Scientist: The target is a four helix bundle protein from Bacteroidota, possibly one domain of it: MHNYQELKIWQEGRKLVKEIYLISAGFPKEEMYGLTSQIRRAAVSVPSNIAEETGRASDVEFQRFLDFALGSLFELETQTILANDLEYLKTEDFERVSLMIKSLIKMIVKFKSIL

The starting design is an antibody Fv, numbered sequentially along each chain: VH: EVQLVQSGAEVKKPGASVKVSCKASGYTFAYHIIYWVRQAPGQGLEWIGEILPVNDNTNFNEKFKSRATLTVDTSTSTAYLELSSLRSEDTAVYYCARQATFDYWGQGTLVTVSS VL: DIQMTQSPSSLSASVGDRVTITCKASQNVQYGLAWFQQKPGKAPKGLIYSATRLYSGVPSRFSGSGSGTDFTLTISSLQPEDFATYYCQQALSDPITFGQGTKVEIK

How does it sit?

Colleague: Every structure and outcome here is predicted, and none is measured. VH lies along the target helix bearing K102, K106 and K110. VH E50 forms salt bridges with the last two, and VL D94 with K110. VL also reaches the target's C-terminus and D59.

Scientist: What about VL L to E at position 92 and I to W at position 96? L92 packs against target F111 and I114, and I96 against K110.

Colleague: That variant comes out far behind in the prediction, with no reliable pose. Charge beside a hydrophobic patch, or the bulky tryptophan, may be responsible.

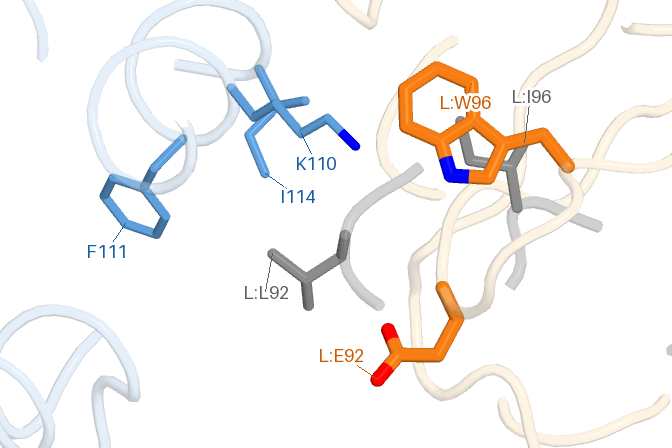
VL positions 92 and 96 near target K110, F111 and I114, with old side chains gray, new E92 and W96 orange, and target residues blue. In every panel, a dashed line is a polar contact in that particular model; a bond that most other predictions lack is treated as absent in the text.

Scientist: Take VH Y to G at position 35, VH L to P at position 52, and VL D to N at position 94. Y35 and D94 meet target K110, and L52 meets K106.

Colleague: They are computed to be strongly unfavorable, leaving the placement uncertain. Lost packing and lost charge pairing could both contribute.

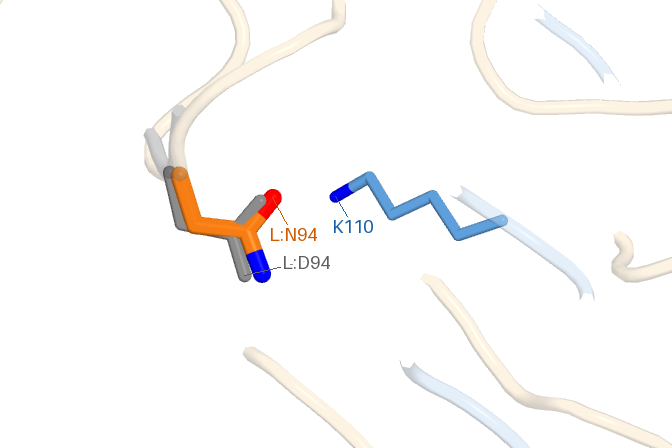
VL D to N at position 94, overlaid on the earlier pose beside target K110.

Scientist: And VH E to W at position 50, the lysines' partner, with L to Q at position 52, against target K106?

Colleague: The pair is predicted to bind much worse, and no dependable pose emerges. Tryptophan cannot replace the salt bridges, a plausible cause.

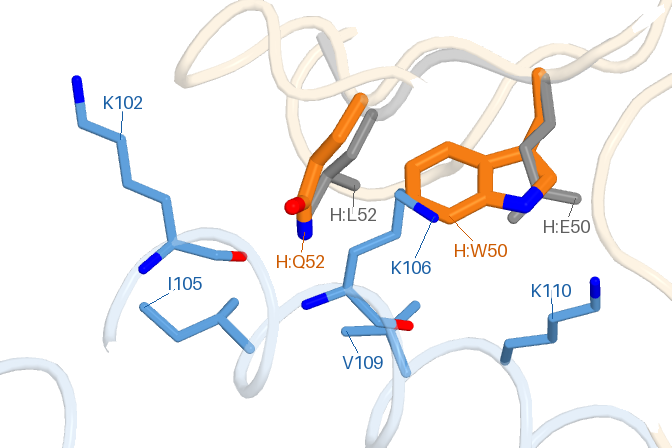
VH W50 and Q52, overlaid on the earlier pose near target K106 and K110.

Scientist: VL R53 pairs with target D59. What does R to K at position 53 do?

Colleague: It scores above the start and becomes the best design so far. Lysine keeps the charge but only grazes target D59 and L115, so the contacts don't explain the gain.

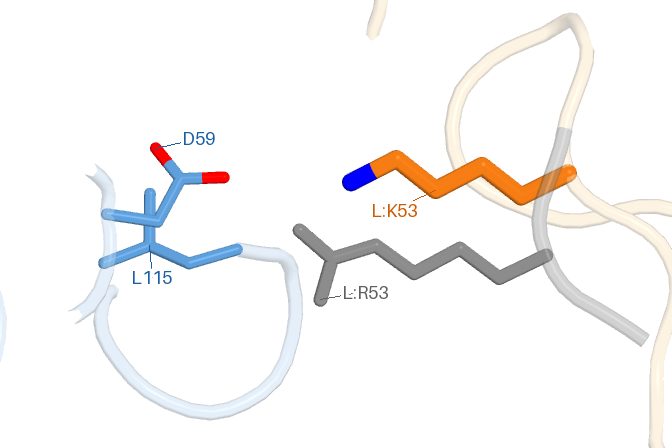
VL R to K at position 53, with target D59 and L115.

Scientist: Consider VH N to D at position 55, VH N to V at position 57, and VL S to D at position 50. N55 and S50 hydrogen-bond to the target backbone at K102 and I114, respectively; N57 touches K102, S103 and K106.

Colleague: These are expected to reduce affinity sharply, and the pose is unresolved. Aspartates may be poor partners for backbone carbonyls.

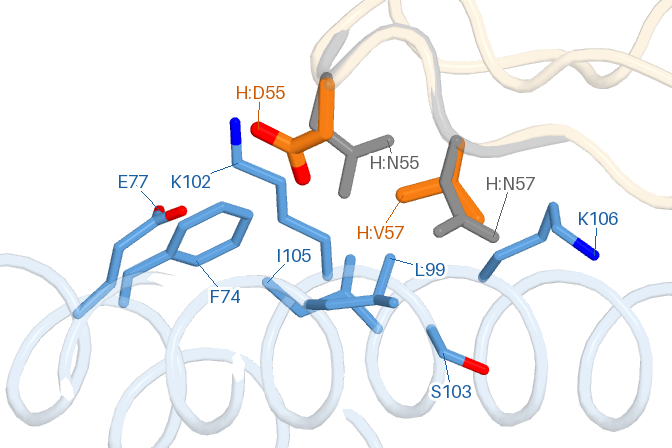
VH D55 and V57, overlaid on the earlier pose near target K102, S103 and K106.

Scientist: How about VH T to D at position 58 with VL K to H at position 53? T58 brushes target K106, and K53 brushes D59 and L115.

Colleague: This scores below the best design so far. VH D58 stays peripheral, and VL H53 makes no lasting contact. Histidine, shorter and mostly neutral, probably suits target D59 less.

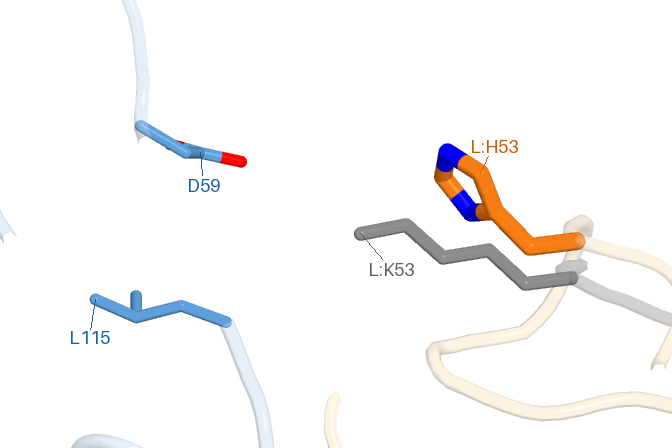
VL K to H at position 53, with target D59 and L115.

Scientist: Suppose VH takes E to Y at position 50, which bridges target K106 and K110, and VL takes K to R at position 53, near D59?

Colleague: The variant comes out well behind, without a trustworthy pose. The start accommodates that arginine, so suspicion falls on losing the glutamate.

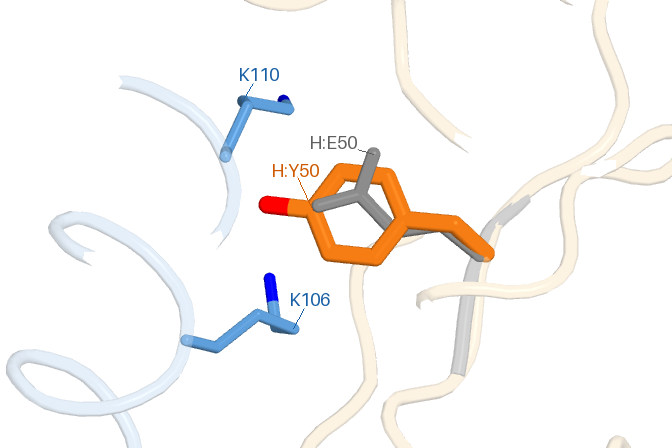
VH E to Y at position 50, overlaid on the earlier pose beside target K106 and K110.

Scientist: What of VH N to S at position 55, T to D at position 58, and T to F at position 101? They touch target K102, K106 and I114, respectively.

Colleague: Together they score far below the best design so far. Each position keeps its partner. VH gains packing on target F74 and V109 and a hydrogen bond to K106, while VH Y35 leaves K110 and VH N57 leaves S103. These shifts don't readily explain such a drop.

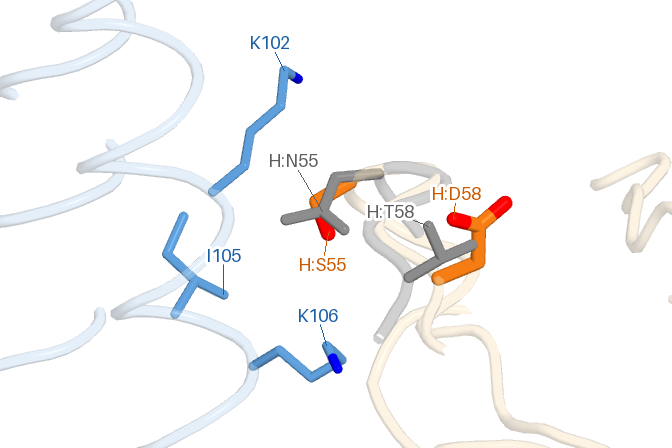
VH S55 and D58 near target K102, I105 and K106.

Scientist: And VH N to F at position 55, which bonds to target K102, with T to E at position 58, at the edge of K106?

Colleague: That is computed to be very unfavorable, with no clear placement. Phenylalanine's side chain cannot hydrogen-bond and may crowd the helix.

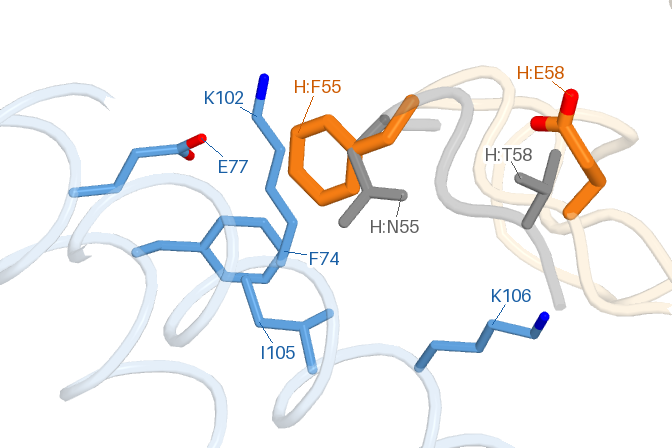
VH F55 and E58 near target F74, K102 and K106.

Scientist: Take VH N to Q at position 57, with VL S to L at position 50 and S to E at position 93. N57 contacts target K102, S103 and K106, S50 bonds to I114, and S93 has no regular partner.

Colleague: It is predicted to bind worse. VH Q57 loses K102, VL L50 trades the hydrogen bond for packing, and VL E93 stays unengaged. New contacts from VH L52 to target V109 and VH N59 to K106 apparently don't compensate.

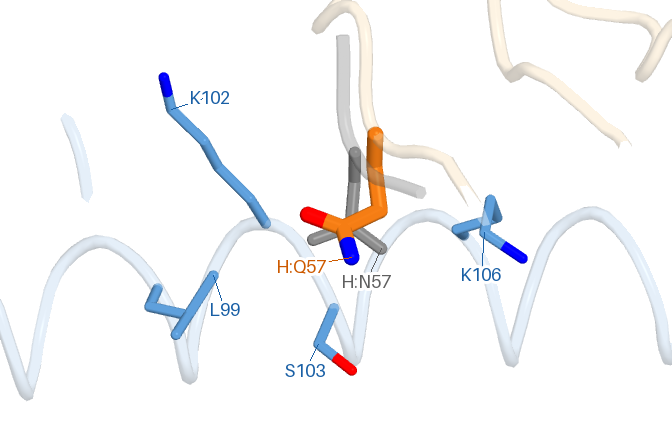
VH N to Q at position 57, with target K102, S103 and K106.

Scientist: What about VH Y to E at position 35, VH E to Y at position 50, and VL S to G at position 50? The originals meet target K110, both K106 and K110, and I114, respectively.

Colleague: A large reduction in affinity is expected, and no convincing pose appears. An acid at VH 35 seemingly cannot stand in for VH E50, though the lost serine may also matter.

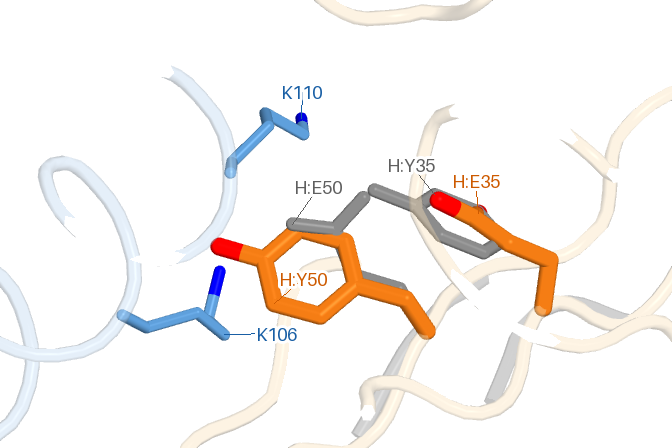
VH E35 and Y50, overlaid on the earlier pose beside target K106 and K110.

Scientist: VH L52 rests on target I105 and K106, and VH N55 bonds to K102. What follows from L to D at position 52 and N to H at position 55?

Colleague: The variant falls far behind in the prediction, its pose undetermined. Either mutation could disturb this loop's fit.

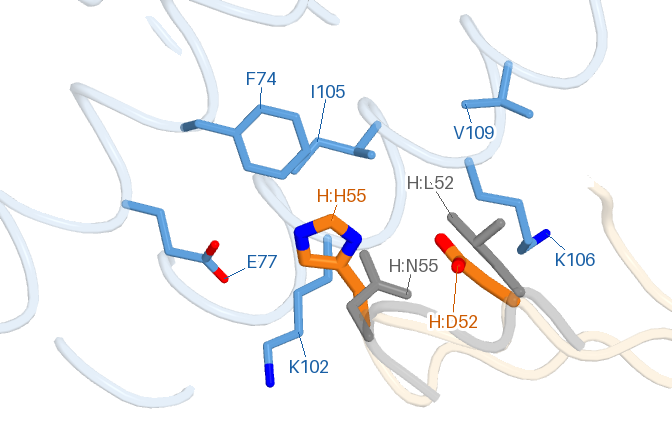
VH D52 and H55, overlaid on the earlier pose near target K102, I105 and K106.

Scientist: And VH L to D at position 52 alone, at that same I105 and K106 patch?

Colleague: It too is predicted to bind far worse and lacks a reliable pose, so this mutation suffices. The site probably needs hydrophobic packing against isoleucine and the lysine's carbon chain, despite the nearby positive charge.

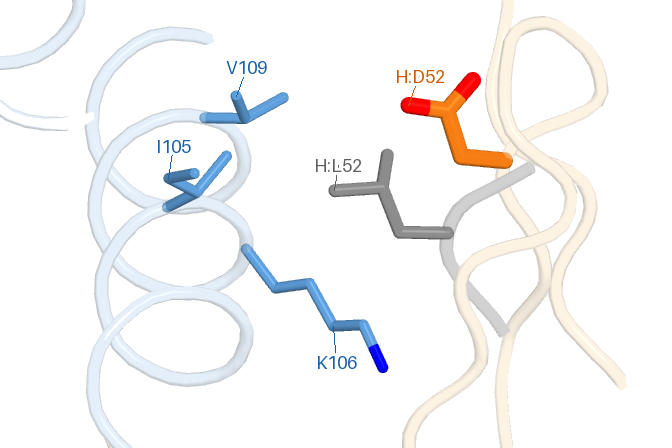
VH L to D at position 52, with target I105, K106 and V109.

Scientist: Consider VH I to L at position 33 and N to V at position 57. I33 covers target K106, V109 and K110; N57 touches K102, S103 and K106.

Colleague: They score below the best design so far. VH L33 keeps those partners, but VH V57 loses S103 and VH Y35 loses K110. Valine may suit the polar S103 poorly.

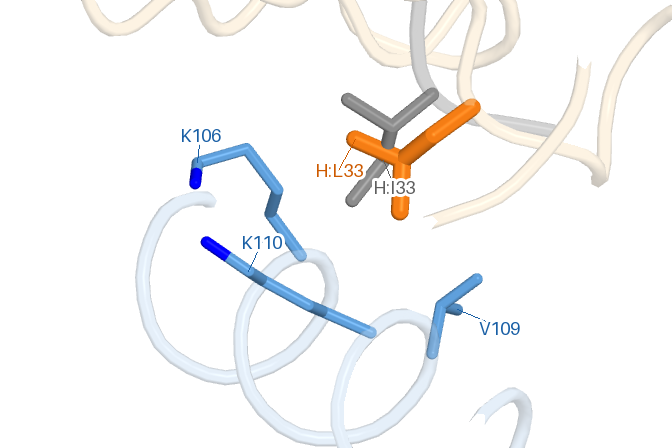
VH I to L at position 33, with target K106, V109 and K110.

Scientist: How about VH Y to L at position 35, A to Y at position 100, and T to R at position 101? The first two contact target K110, the third I114.

Colleague: The combination is computed to be highly unfavorable. VH L35 disengages, Y100 shifts to target S113, R101 only skims S113 and L115, and Q99 loses S113. Larger side chains may push this loop away.

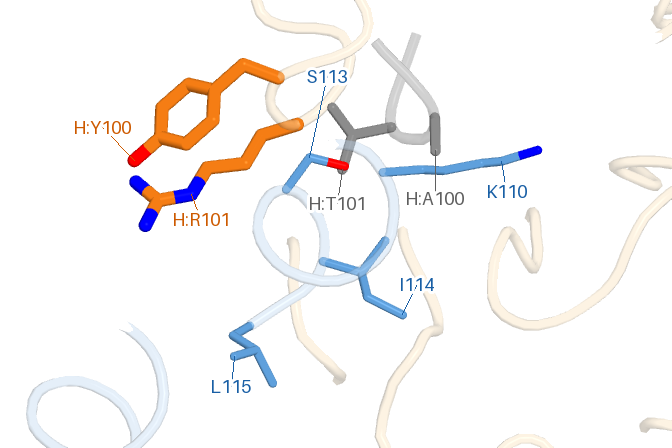
VH Y100 and R101 near target K110, S113, I114 and L115.

Scientist: Take VH I to L at position 33, VH T to N at position 101, and VL L to V at position 33. VH I33 covers target K106, V109 and K110, T101 touches I114, and VL L33 has no lasting contact.

Colleague: This comes out ahead in the prediction, and all three carry forward. VH L33 keeps its partners, VL V33 remains uninvolved, and VH Y35 leaves K110. VH N101 now hydrogen-bonds to target S113's backbone, and VH A100's backbone bonds to S113 too. That anchoring may help, though no variant isolates it.

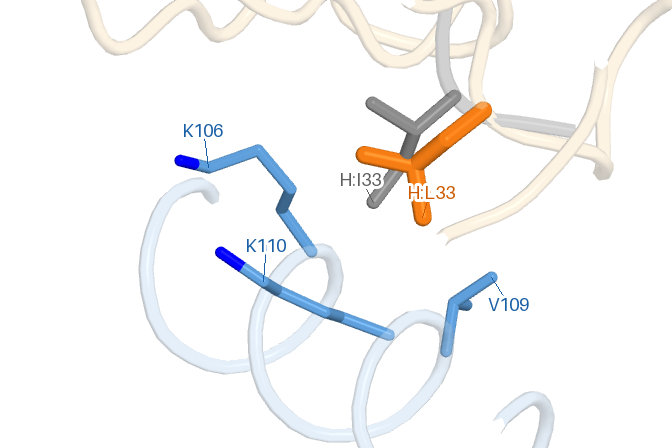
VH I to L at position 33, beside target K106, V109 and K110.

Scientist: What about VH V to L at position 54 and VL Q to I at position 30? Neither original consistently touches the target.

Colleague: They are expected to enhance affinity, and both are kept. VH L54 reaches target F74, and VL I30 grazes L7. Neighboring VL Y31 gains a hydrogen bond to target E53 and packing against F111 and L115. The wider interface likely helps, but either mutation could be responsible.

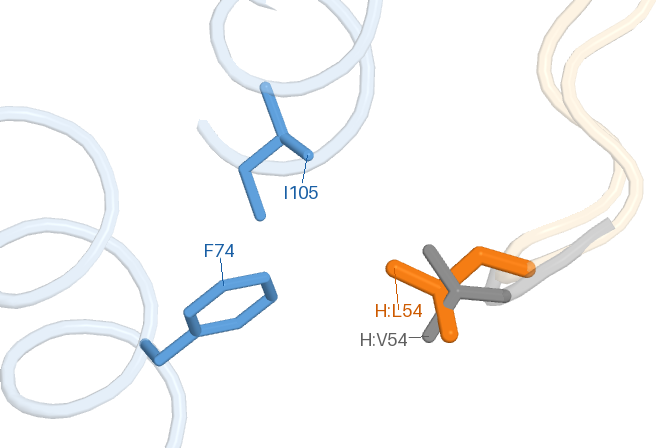
VH V to L at position 54, with target F74 and I105.

Scientist: Which design is best overall?

Colleague: That last variant, which scores far above the start and has a confidently predicted interface: VH: EVQLVQSGAEVKKPGASVKVSCKASGYTFAYHLIYWVRQAPGQGLEWIGEILPLNDNTNFNEKFKSRATLTVDTSTSTAYLELSSLRSEDTAVYYCARQANFDYWGQGTLVTVSS VL: DIQMTQSPSSLSASVGDRVTITCKASQNVIYGVAWFQQKPGKAPKGLIYSATKLYSGVPSRFSGSGSGTDFTLTISSLQPEDFATYYCQQALSDPITFGQGTKVEIK

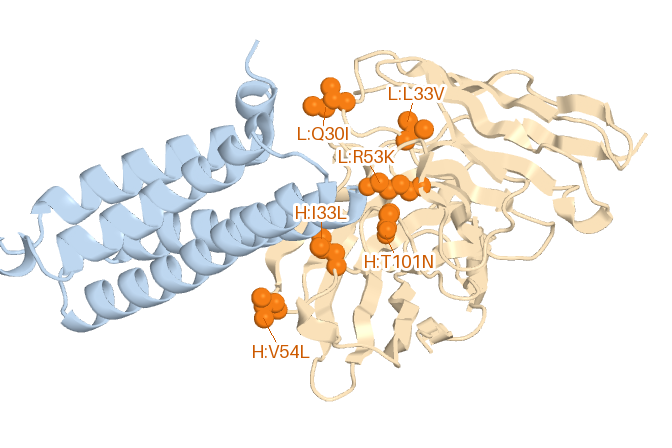
The final complex, with target pale blue, binder pale orange, and side chains differing from the start as orange spheres.

Scientist: So what does this target want?

Colleague: The predictions favor acids at VH 50 and VL 94 for the target's K106 and K110, flanked by aliphatic side chains at VH 33, 52 and 54 covering V109, I105 and F74. They favor modest polar residues: asparagines at VH 55, 57 and 101 and serine at VL 50, meeting target K102, S103, S113 and I114. VL Y31 supplies aromatic packing, and VL K53 pairs with target D59 in the final model.

The clearest thing to avoid is aspartate at VH 52. Aromatics at VH 50 and bulky residues at VH 55, 100 or 101 also look unfavorable, though they appear only alongside other mutations.